Phosphoserine phosphatase 1 from Hyphomicrobiales posed a problem of mixed chemistry. At the site in question, short helices and loops placed nonpolar side chains among charged groups and exposed backbone. A binder covering such a surface has to bury the greasy parts while compensating the polar ones for the water they lose.

The target sequence was: MTHPKIIFMRHGETEWNLIGRAQGRLDSPLTAKGREQATLLGKILARELVSAEGYDQMVSPLGRTLETSQCLQQNFDFSPVETDLLVEIDVGGLSGLTRPEMFEKYPEHMNGKPGNTWYFGAPGGETLQQMRERAGAWLAGLTGPTIAVAHGQIGKVIRGIVLGLDDTGILSLKEPQGVVHVLENGQETVWS

The starting design, a helical minibinder of 64 residues, was: MSYEELQEERKKQARELMKYAKEKADKIIEQLIELDGEDGEKREKLLQQLKNIFDHAYQYLENL

Predicted structure:
């Protein structure tokens, strides 16, 4: 299946990113570095894309992605519509916990998962399959080229679907901040 | 929270995770030594748990 061109960005660094506290559907402010990263995204878009003309523009409704969009707007005319399909993975009972707290409270989950997979299938949270379904629904709803600001885990799943990756491939993707992912013709390039 | 306070919290969480990883790994290694050849299924589960603990610690520290 082919998809429209997608320009995808993860929100800038948050306070909880920096200290390793799980966010999921919870939120924390961008750090000063996170705001710099978000401002840089706007400069990258202005350089590489010039304008959003002809693009649908979307953002996750969570505070950190809205704050990222506000910073991005300093350098690029970005007028997104919010969609719940782009919210971050729900990490259920892990919400708000640090890594040591996660091991203390949910040892069977944490001990049973490699370090890069703990986000998925948390007690009360979303599984990888549910994330594939939500990302797939977002992709299926696209009617043209799209610029999106969202999150790390939903972004990995979207990127993985476009790239035709299996579960292992999706789980191995990185989710850097301060870069722009360009998804087109089943391939990914990165603007930075 | 100030940048310095966030950095100190980040270091604290790294130290706590490493302490947990060492304590758990030591306990798993003791169990592996005491298991002495008889239960391959339990041995495999303990080895996987050991690997996962180091994966978590490595991933956390890699992002520092």
């Amino acid at each position: 299946m082919t998809h429209p061109k997608i320009i995808f960005m993860r929100h800038g660094e948050t306070e909880w990113n920096l200290i390793g506290r799980a966010q999921g559907r919870l939120d924390s402010p961008l750090t000063a570095k996170g705001r710099e990263q978000a401002t840089l995204l706007g400069k990258i878009l202005a350089r590489e894309l010039v304008s959003a003309e002809g693009y649908d523009q979307m953002v996750s409704p969570l505070g950190r992605t809205l704050e990222t969009s506000q910073c991005l707007q300093q350098n690029f005319d970005f007028s997104p519509v919010e969609t719940d399909l782009l919210v971050e993975i729900d990490v259920g009972g892990l919400s708000g916990l640090t890594r040591p707290e996660m091991f203390e409270k949910y040892p069977e989950h944490m001990n049973g998962k490699p370090g890069n997979t703990w986000y998925f299938g948390a007690p009360g949270g979303e599984t990888l399959q549910q994330m594939r379904e939500r990302a797939g629904a977002w992709l299926a709803g696209l009617t043209g080229p799209t610029i999106a600001v969202a999150h790390g885990q939903i972004g990995k799943v979207i990127r993985g679907i476009v790239l035709g990756l299996d579960d292992t491939g999706i789980l191995s993707l990185k989710e850097p901040q301060g870069v722009v992912h360009v998804l087109e013709n089943g391939q990914e390039t990165v603007w930075s | 929270m100030s940048y310095e306070e966030l950095q100190e919290e980040r270091k604290k969480q790294a130290r706590e995770l490493m302490k947990y990883a060492k304590e758990k790994a030591d306990k798993i290694i003791e169990q592996l030594i005491e298991l002495d050849g008889e239960d391959g299924e339990k041995r495999e589960k303990l080895l996987q748990q050991l690997k996962n603990i180091f994966d978590h610690a490595y991933q956390y520290l890699e992002n520092l």

All structures and outcomes described here are computed predictions, and none was checked by experiment.

At the start, the binder's first helix ran from a patch formed by target E15, L18 and I19 to another around target R99, P100 and F103. Its second helix also reached the latter patch and lay along the target stretch from M110 to W118. Each step made one swap in the working design, meaning the best variant up to that point, and was judged against it.

The first step, Y20->I, ranked better. In the binder's first helix, the tyrosine had rested against target F103, whereas the isoleucine touched both F103 and P100. Elsewhere, binder Y3 came into contact with target L18, and binder K24 with target F103. A compact, branched hydrocarbon probably fitted the neighboring proline and phenylalanine rings more snugly than a long aromatic side chain did. The swap was carried into the working design.

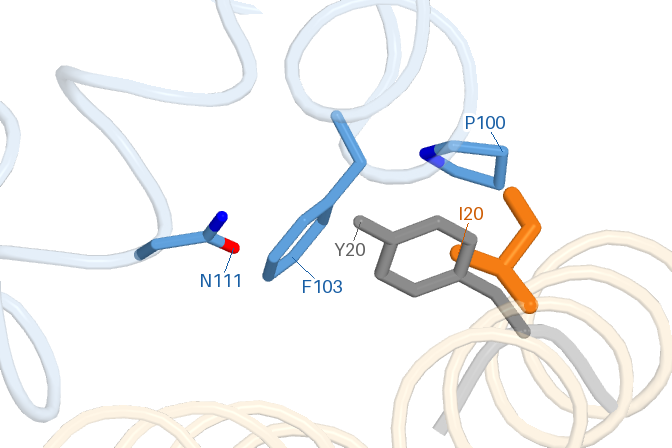
Binder Y20->I beside target P100, F103 and N111, with the old side chain in gray, the new one in orange and target residues in blue. The close-ups each come from a single predicted structure, whose polar contacts are dashed; the discussion ignores those that don't recur across predictions.

Q7->L left the ranking about where it was. The glutamine, near the beginning of the first helix, had only grazed target L18, and the leucine made fuller contact with it. Pairing leucines is chemically reasonable, but an added contact need not improve a design, and this one brought no evident benefit. The binder kept Q7.

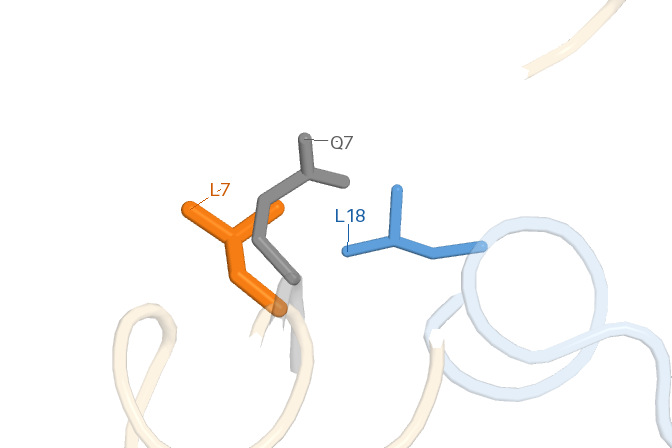
The Q7->L swap next to target L18.

In the second helix, Y60->M was computed to be strongly unfavorable. The tyrosine had lain against target R99 while donating a hydrogen bond to the backbone of target I19. With methionine, the binder could not be placed reliably, so there were no new contacts to interpret. The swap removed both a rigid ring and a hydroxyl, and this step alone could not say which mattered more.

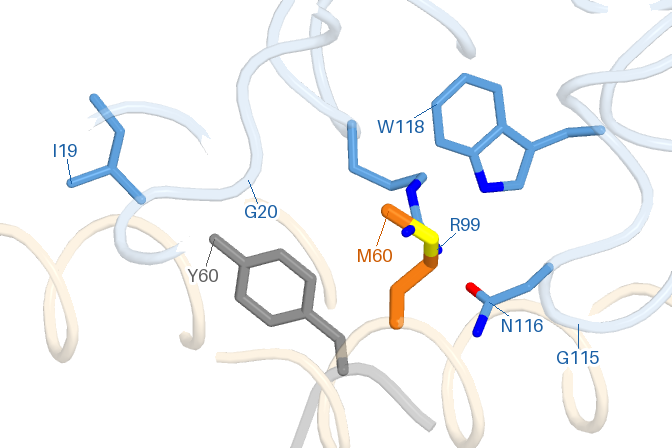
Y60->M laid onto the earlier design's pose, near target I19, G20, R99 and W118.

R10->T ranked far worse. From the first helix, the arginine had reached the backbone of target N17 and L18 and formed hydrogen bonds there. The variant gave no trustworthy bound arrangement. Arginine carries its donors at the end of a long chain, well suited to finding exposed carbonyls, and threonine was presumably unable to offer a donor at that distance.

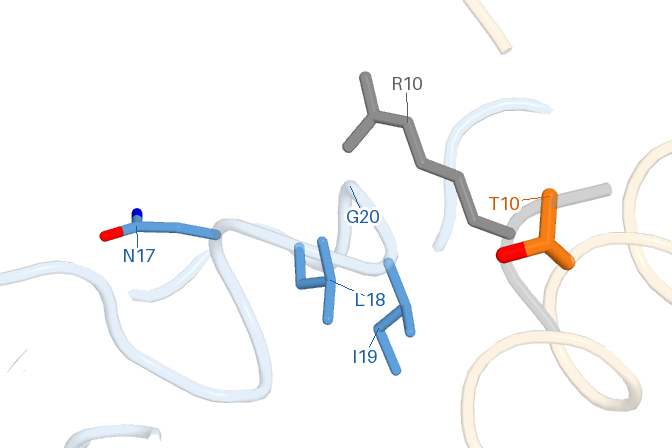
Binder R10->T with target N17, L18, I19 and G20.

A large unfavorable change was also computed for L6->W. The binder's leucine had nestled against target E15, L18 and I19, and with tryptophan in its place the docking became uncertain. Both residues are hydrophobic, so the likely difficulty was shape: a broad, rigid indole may not have fitted where the smaller leucine did.

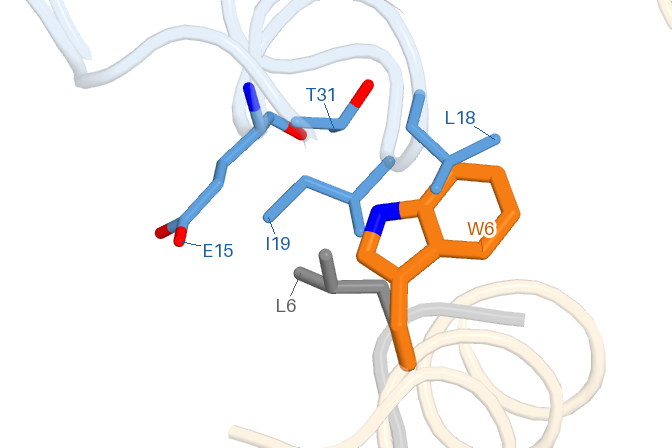
L6->W superimposed on the earlier design's pose, with target E15, L18, I19 and T31.

The next step, E9->D, ranked worse. Both the old and the new side chain touched target I19 from the first helix, so the contacts did not explain the difference. Aspartate keeps the charge but has one less methylene and is a poorer helix former, either of which might have contributed.

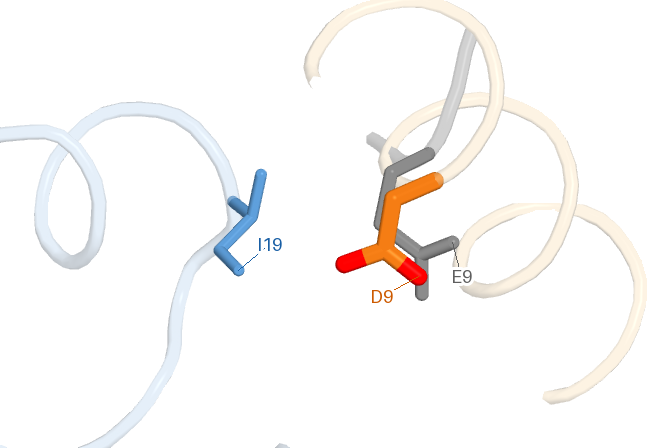
The binder's E9->D swap alongside target I19.

H56->N was computed to be highly unfavorable. This histidine in the second helix had hydrogen-bonded to target R99 and to the backbone of target M110 and K113, while sitting against target F103 and W118. No dependable placement emerged for the variant. Asparagine can also donate and accept hydrogen bonds, but it probably lacked the reach and ring surface to serve these polar and aromatic partners together.

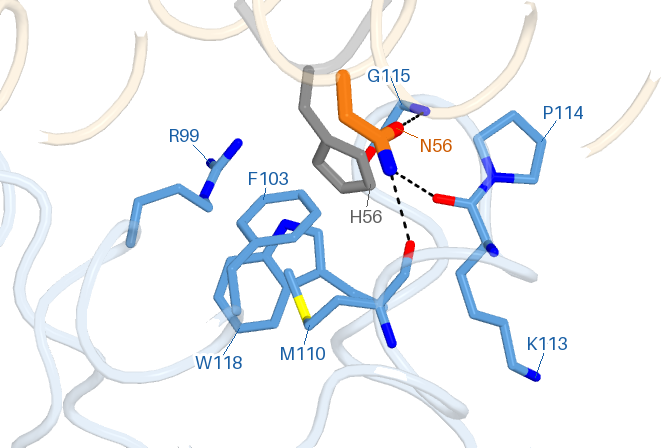
H56->N among target R99, F103, M110, K113 and W118.

Back in the first helix, R10->M ranked far below the working design. Methionine retained much of arginine's length but could not donate its hydrogen bonds to the backbone of target N17 and L18, and the binder's position was left unresolved. Taken with the threonine result, this suggested that the position needed length and a polar, perhaps positively charged, tip in the same side chain.

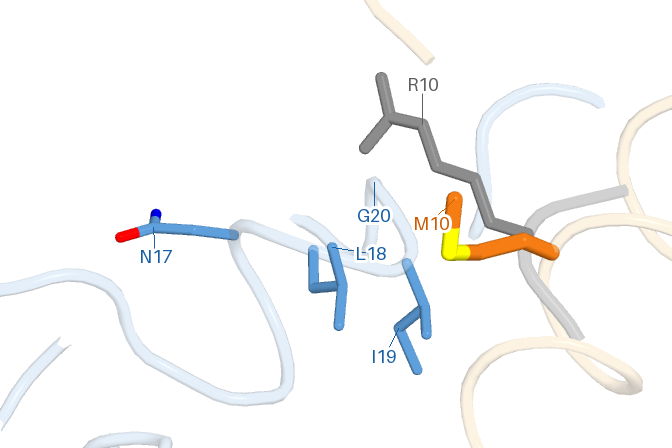
R10->M facing the target segment from N17 to G20.

With H56->R, the design ranked much worse. The histidine's contacts with target R99, F103, W118 and the nearby backbone gave way to a complex too uncertain to read. Arginine has donors to spare, but it is longer, cannot accept a hydrogen bond with its side chain, and would bring a positive charge close to target R99. Any of these could have spoiled the fit.

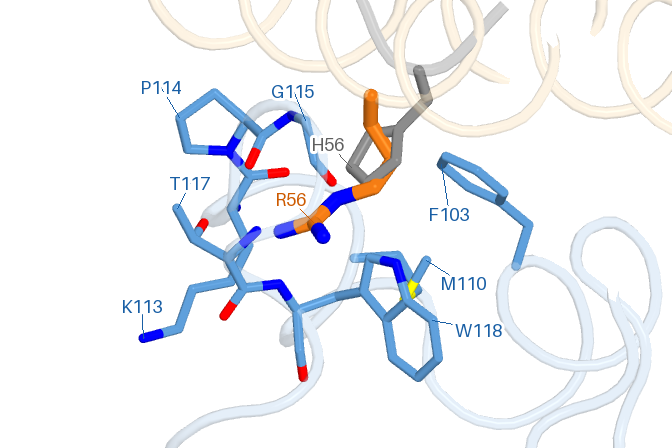
H56->R placed on the earlier design's pose, with target F103, M110, K113, P114 and W118.

H56->W, at the same position, was computed to be very unfavorable as well. Tryptophan preserved an aromatic ring and an NH donor, yet no convincing binding mode was found. Its bulk may have been too much for the space beside target F103 and W118, and it lacks histidine's acceptor nitrogen. Aromatic character alone was evidently insufficient.

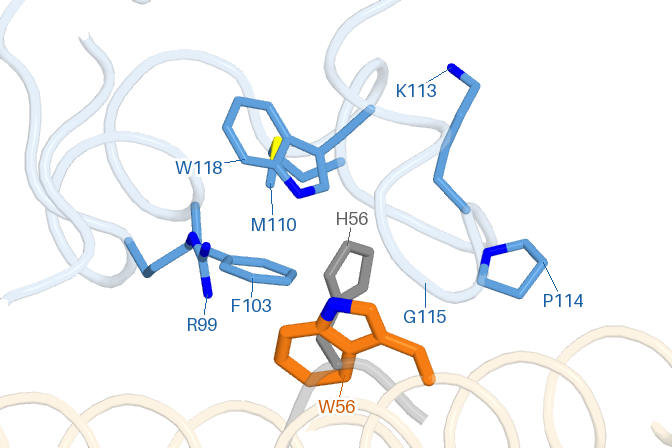
Binder H56->W surrounded by target R99, F103, M110, P114 and W118.

L6->R ranked worse. The arginine stayed in contact with target E15 and L18 and formed a salt bridge with E15, but it lost the leucine's contact with target I19. A salt bridge near solvent often earns little, because both charges are already well hydrated. Here it apparently failed to make up for a medium-sized nonpolar side chain that matched the patch.

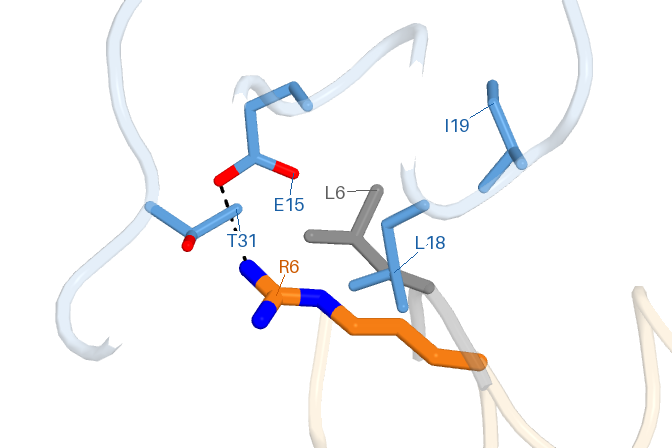
The L6->R swap near target E15, L18, I19 and T31.

Midway along the first helix, L17->Y was computed to be unfavorable. The leucine had touched target R99 and F103; the tyrosine added target P100, and binder H56 gained contact with target P114. However, binder I20 lost target F103, binder N52 lost target P114, and H56 lost its hydrogen bond to R99. The larger ring seemed to have gained its own contact at its neighbors' expense.

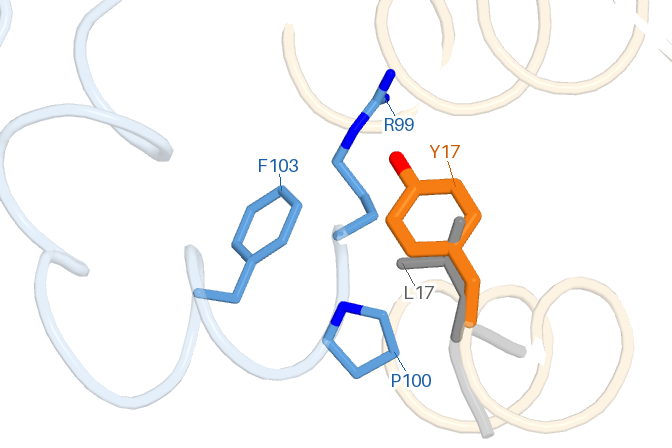
Binder L17->Y against target R99, P100 and F103.

K24->D ranked far worse. The lysine, further along the first helix, had leaned on target F103, and the aspartate variant could not be docked with any certainty. Lysine's charge sits at the end of a hydrocarbon chain that can cover an aromatic ring. Aspartate would put a negative charge there with little such surface, which may explain the loss. The working design still carried only Y20->I.

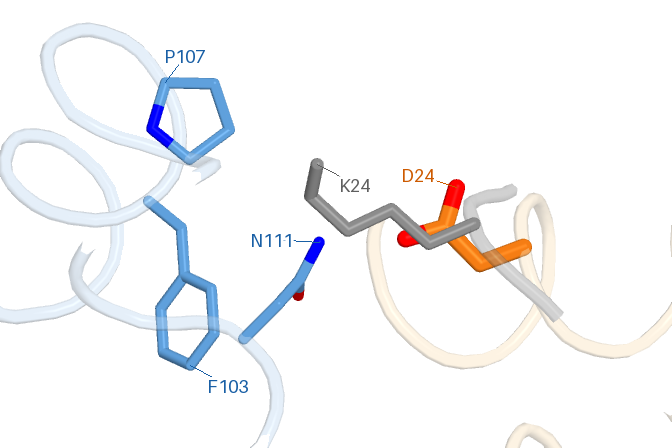
K24->D shown with target F103, P107 and N111.

E16->K was computed to be favorable. Like the glutamate before it, the lysine rested on target P100, and neighboring binder L17 now touched P100 too. The longer chain may have helped this part of the first helix settle over the proline, or the reversed charge may have suited its surroundings, although no new salt bridge appeared. K16 joined I20 in the working design.

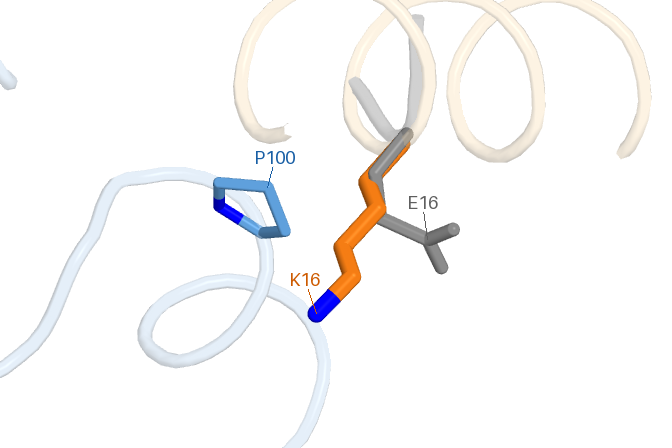
The binder's E16->K swap beside target P100.

Repeated in this new background, H56->N ranked worse, though less severely than before. This time the contacts could be read. The asparagine hydrogen-bonded to target R99 through both side chain and backbone and touched R99 and F103, while binder Q59 gained contact with target N116. Gone were the histidine's contacts with target G115 and W118 and its hydrogen bond to the backbone of target K113. The smaller residue appeared to hold one side of the site without spanning it to the loop.

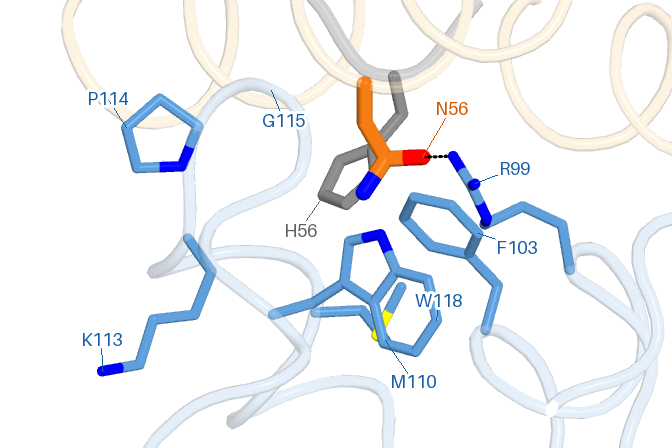
H56->N with target R99, F103, K113, G115 and W118.

Y60->F was computed to be roughly neutral. Without the hydroxyl, the hydrogen bond to the backbone of target I19 disappeared, and the ring only brushed target I19, G20 and R99. Binder L17 also lost its contact with target P100. Since phenylalanine was tolerated where methionine had not been, the aromatic ring probably mattered more than the hydrogen bond, although the two swaps were made in slightly different backgrounds. The working design retained Y60.

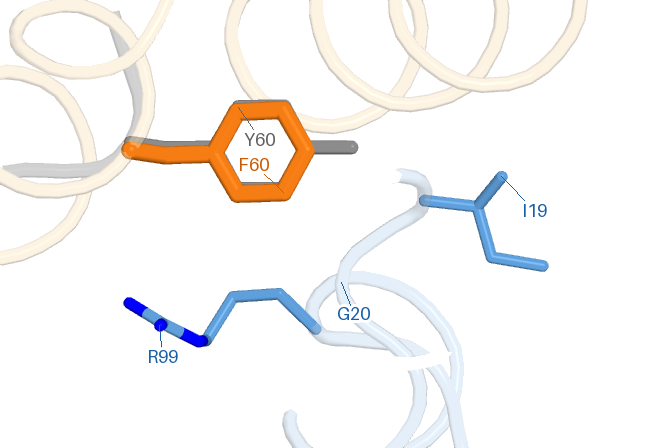
Binder Y60->F near target I19, G20 and R99.

L17->Y, now with K16 beside it, again ranked worse. The leucine already reached target R99, P100 and F103, so tyrosine added no new partner. Meanwhile, binder L6 parted from target I19, binder I20 from target F103, and binder N52 from target P114. The recurring losses at I20 and N52 supported the idea that extra bulk here disturbed the seating of both helices.

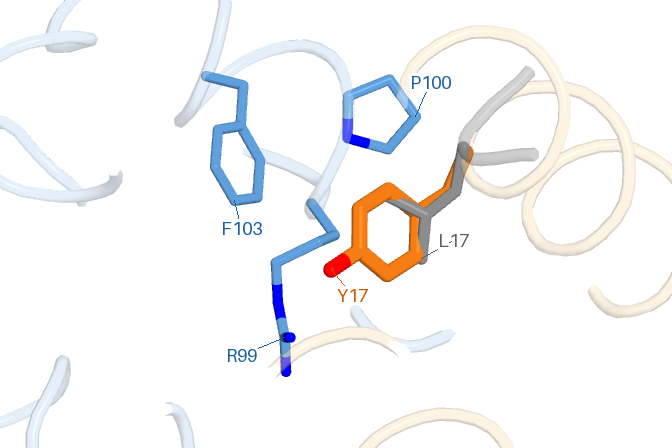
The L17->Y swap with target R99, P100 and F103.

In the second helix, D55->S ranked better. The aspartate had made only glancing contact with target P114 and G115, whereas the serine sat against P114 and hydrogen-bonded to the backbone of G115. A small, neutral hydroxyl could probably approach this loop more easily than a strongly hydrated carboxylate. Binder Y60 lost its hydrogen bond to target I19, consistent with that bond being dispensable. The swap was kept.

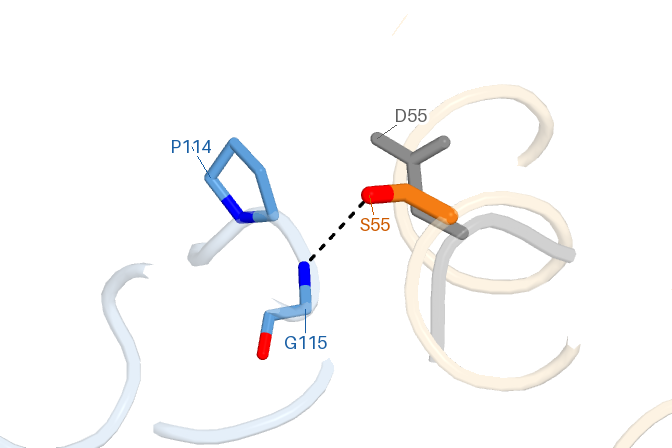
Binder D55->S next to target P114 and G115.

The best design overall combined Y20->I, E16->K and D55->S. It ranked far better than the starting design, and its interface was predicted with confidence.

Its sequence was: MSYEELQEERKKQARKLMKIAKEKADKIIEQLIELDGEDGEKREKLLQQLKNIFSHAYQYLENL

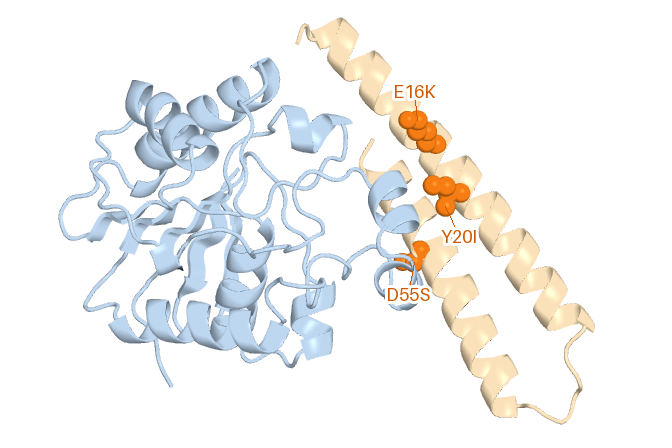
The whole final complex, with the target in pale blue, the binder in pale orange and the side chains that differ from the start (I20, K16 and S55) as orange spheres.

For this target, the predictions favored a first helix that covered the nonpolar patches with moderately sized side chains. Over target P100 and F103, that meant leucine at binder position 17 and isoleucine at 20, flanked by lysines at 16 and 24. At target L18 and I19, it meant leucine at binder position 6, glutamate over aspartate at 9, and arginine at 10, although the final model showed that arginine only resting on L18. Binder Q13 hydrogen-bonded to target T98 between the patches but was never varied.

On the second helix, the predictions favored histidine at 56 to link target R99, the aromatic residues and the loop backbone, a small hydroxyl at 55 against the loop, and an aromatic ring at 60. They disfavored bulky aromatics at binder positions 6 and 17, arginine at 6, short acidic side chains at 9, 24 and 55, methionine at 60, and every replacement tried for binder R10 or H56.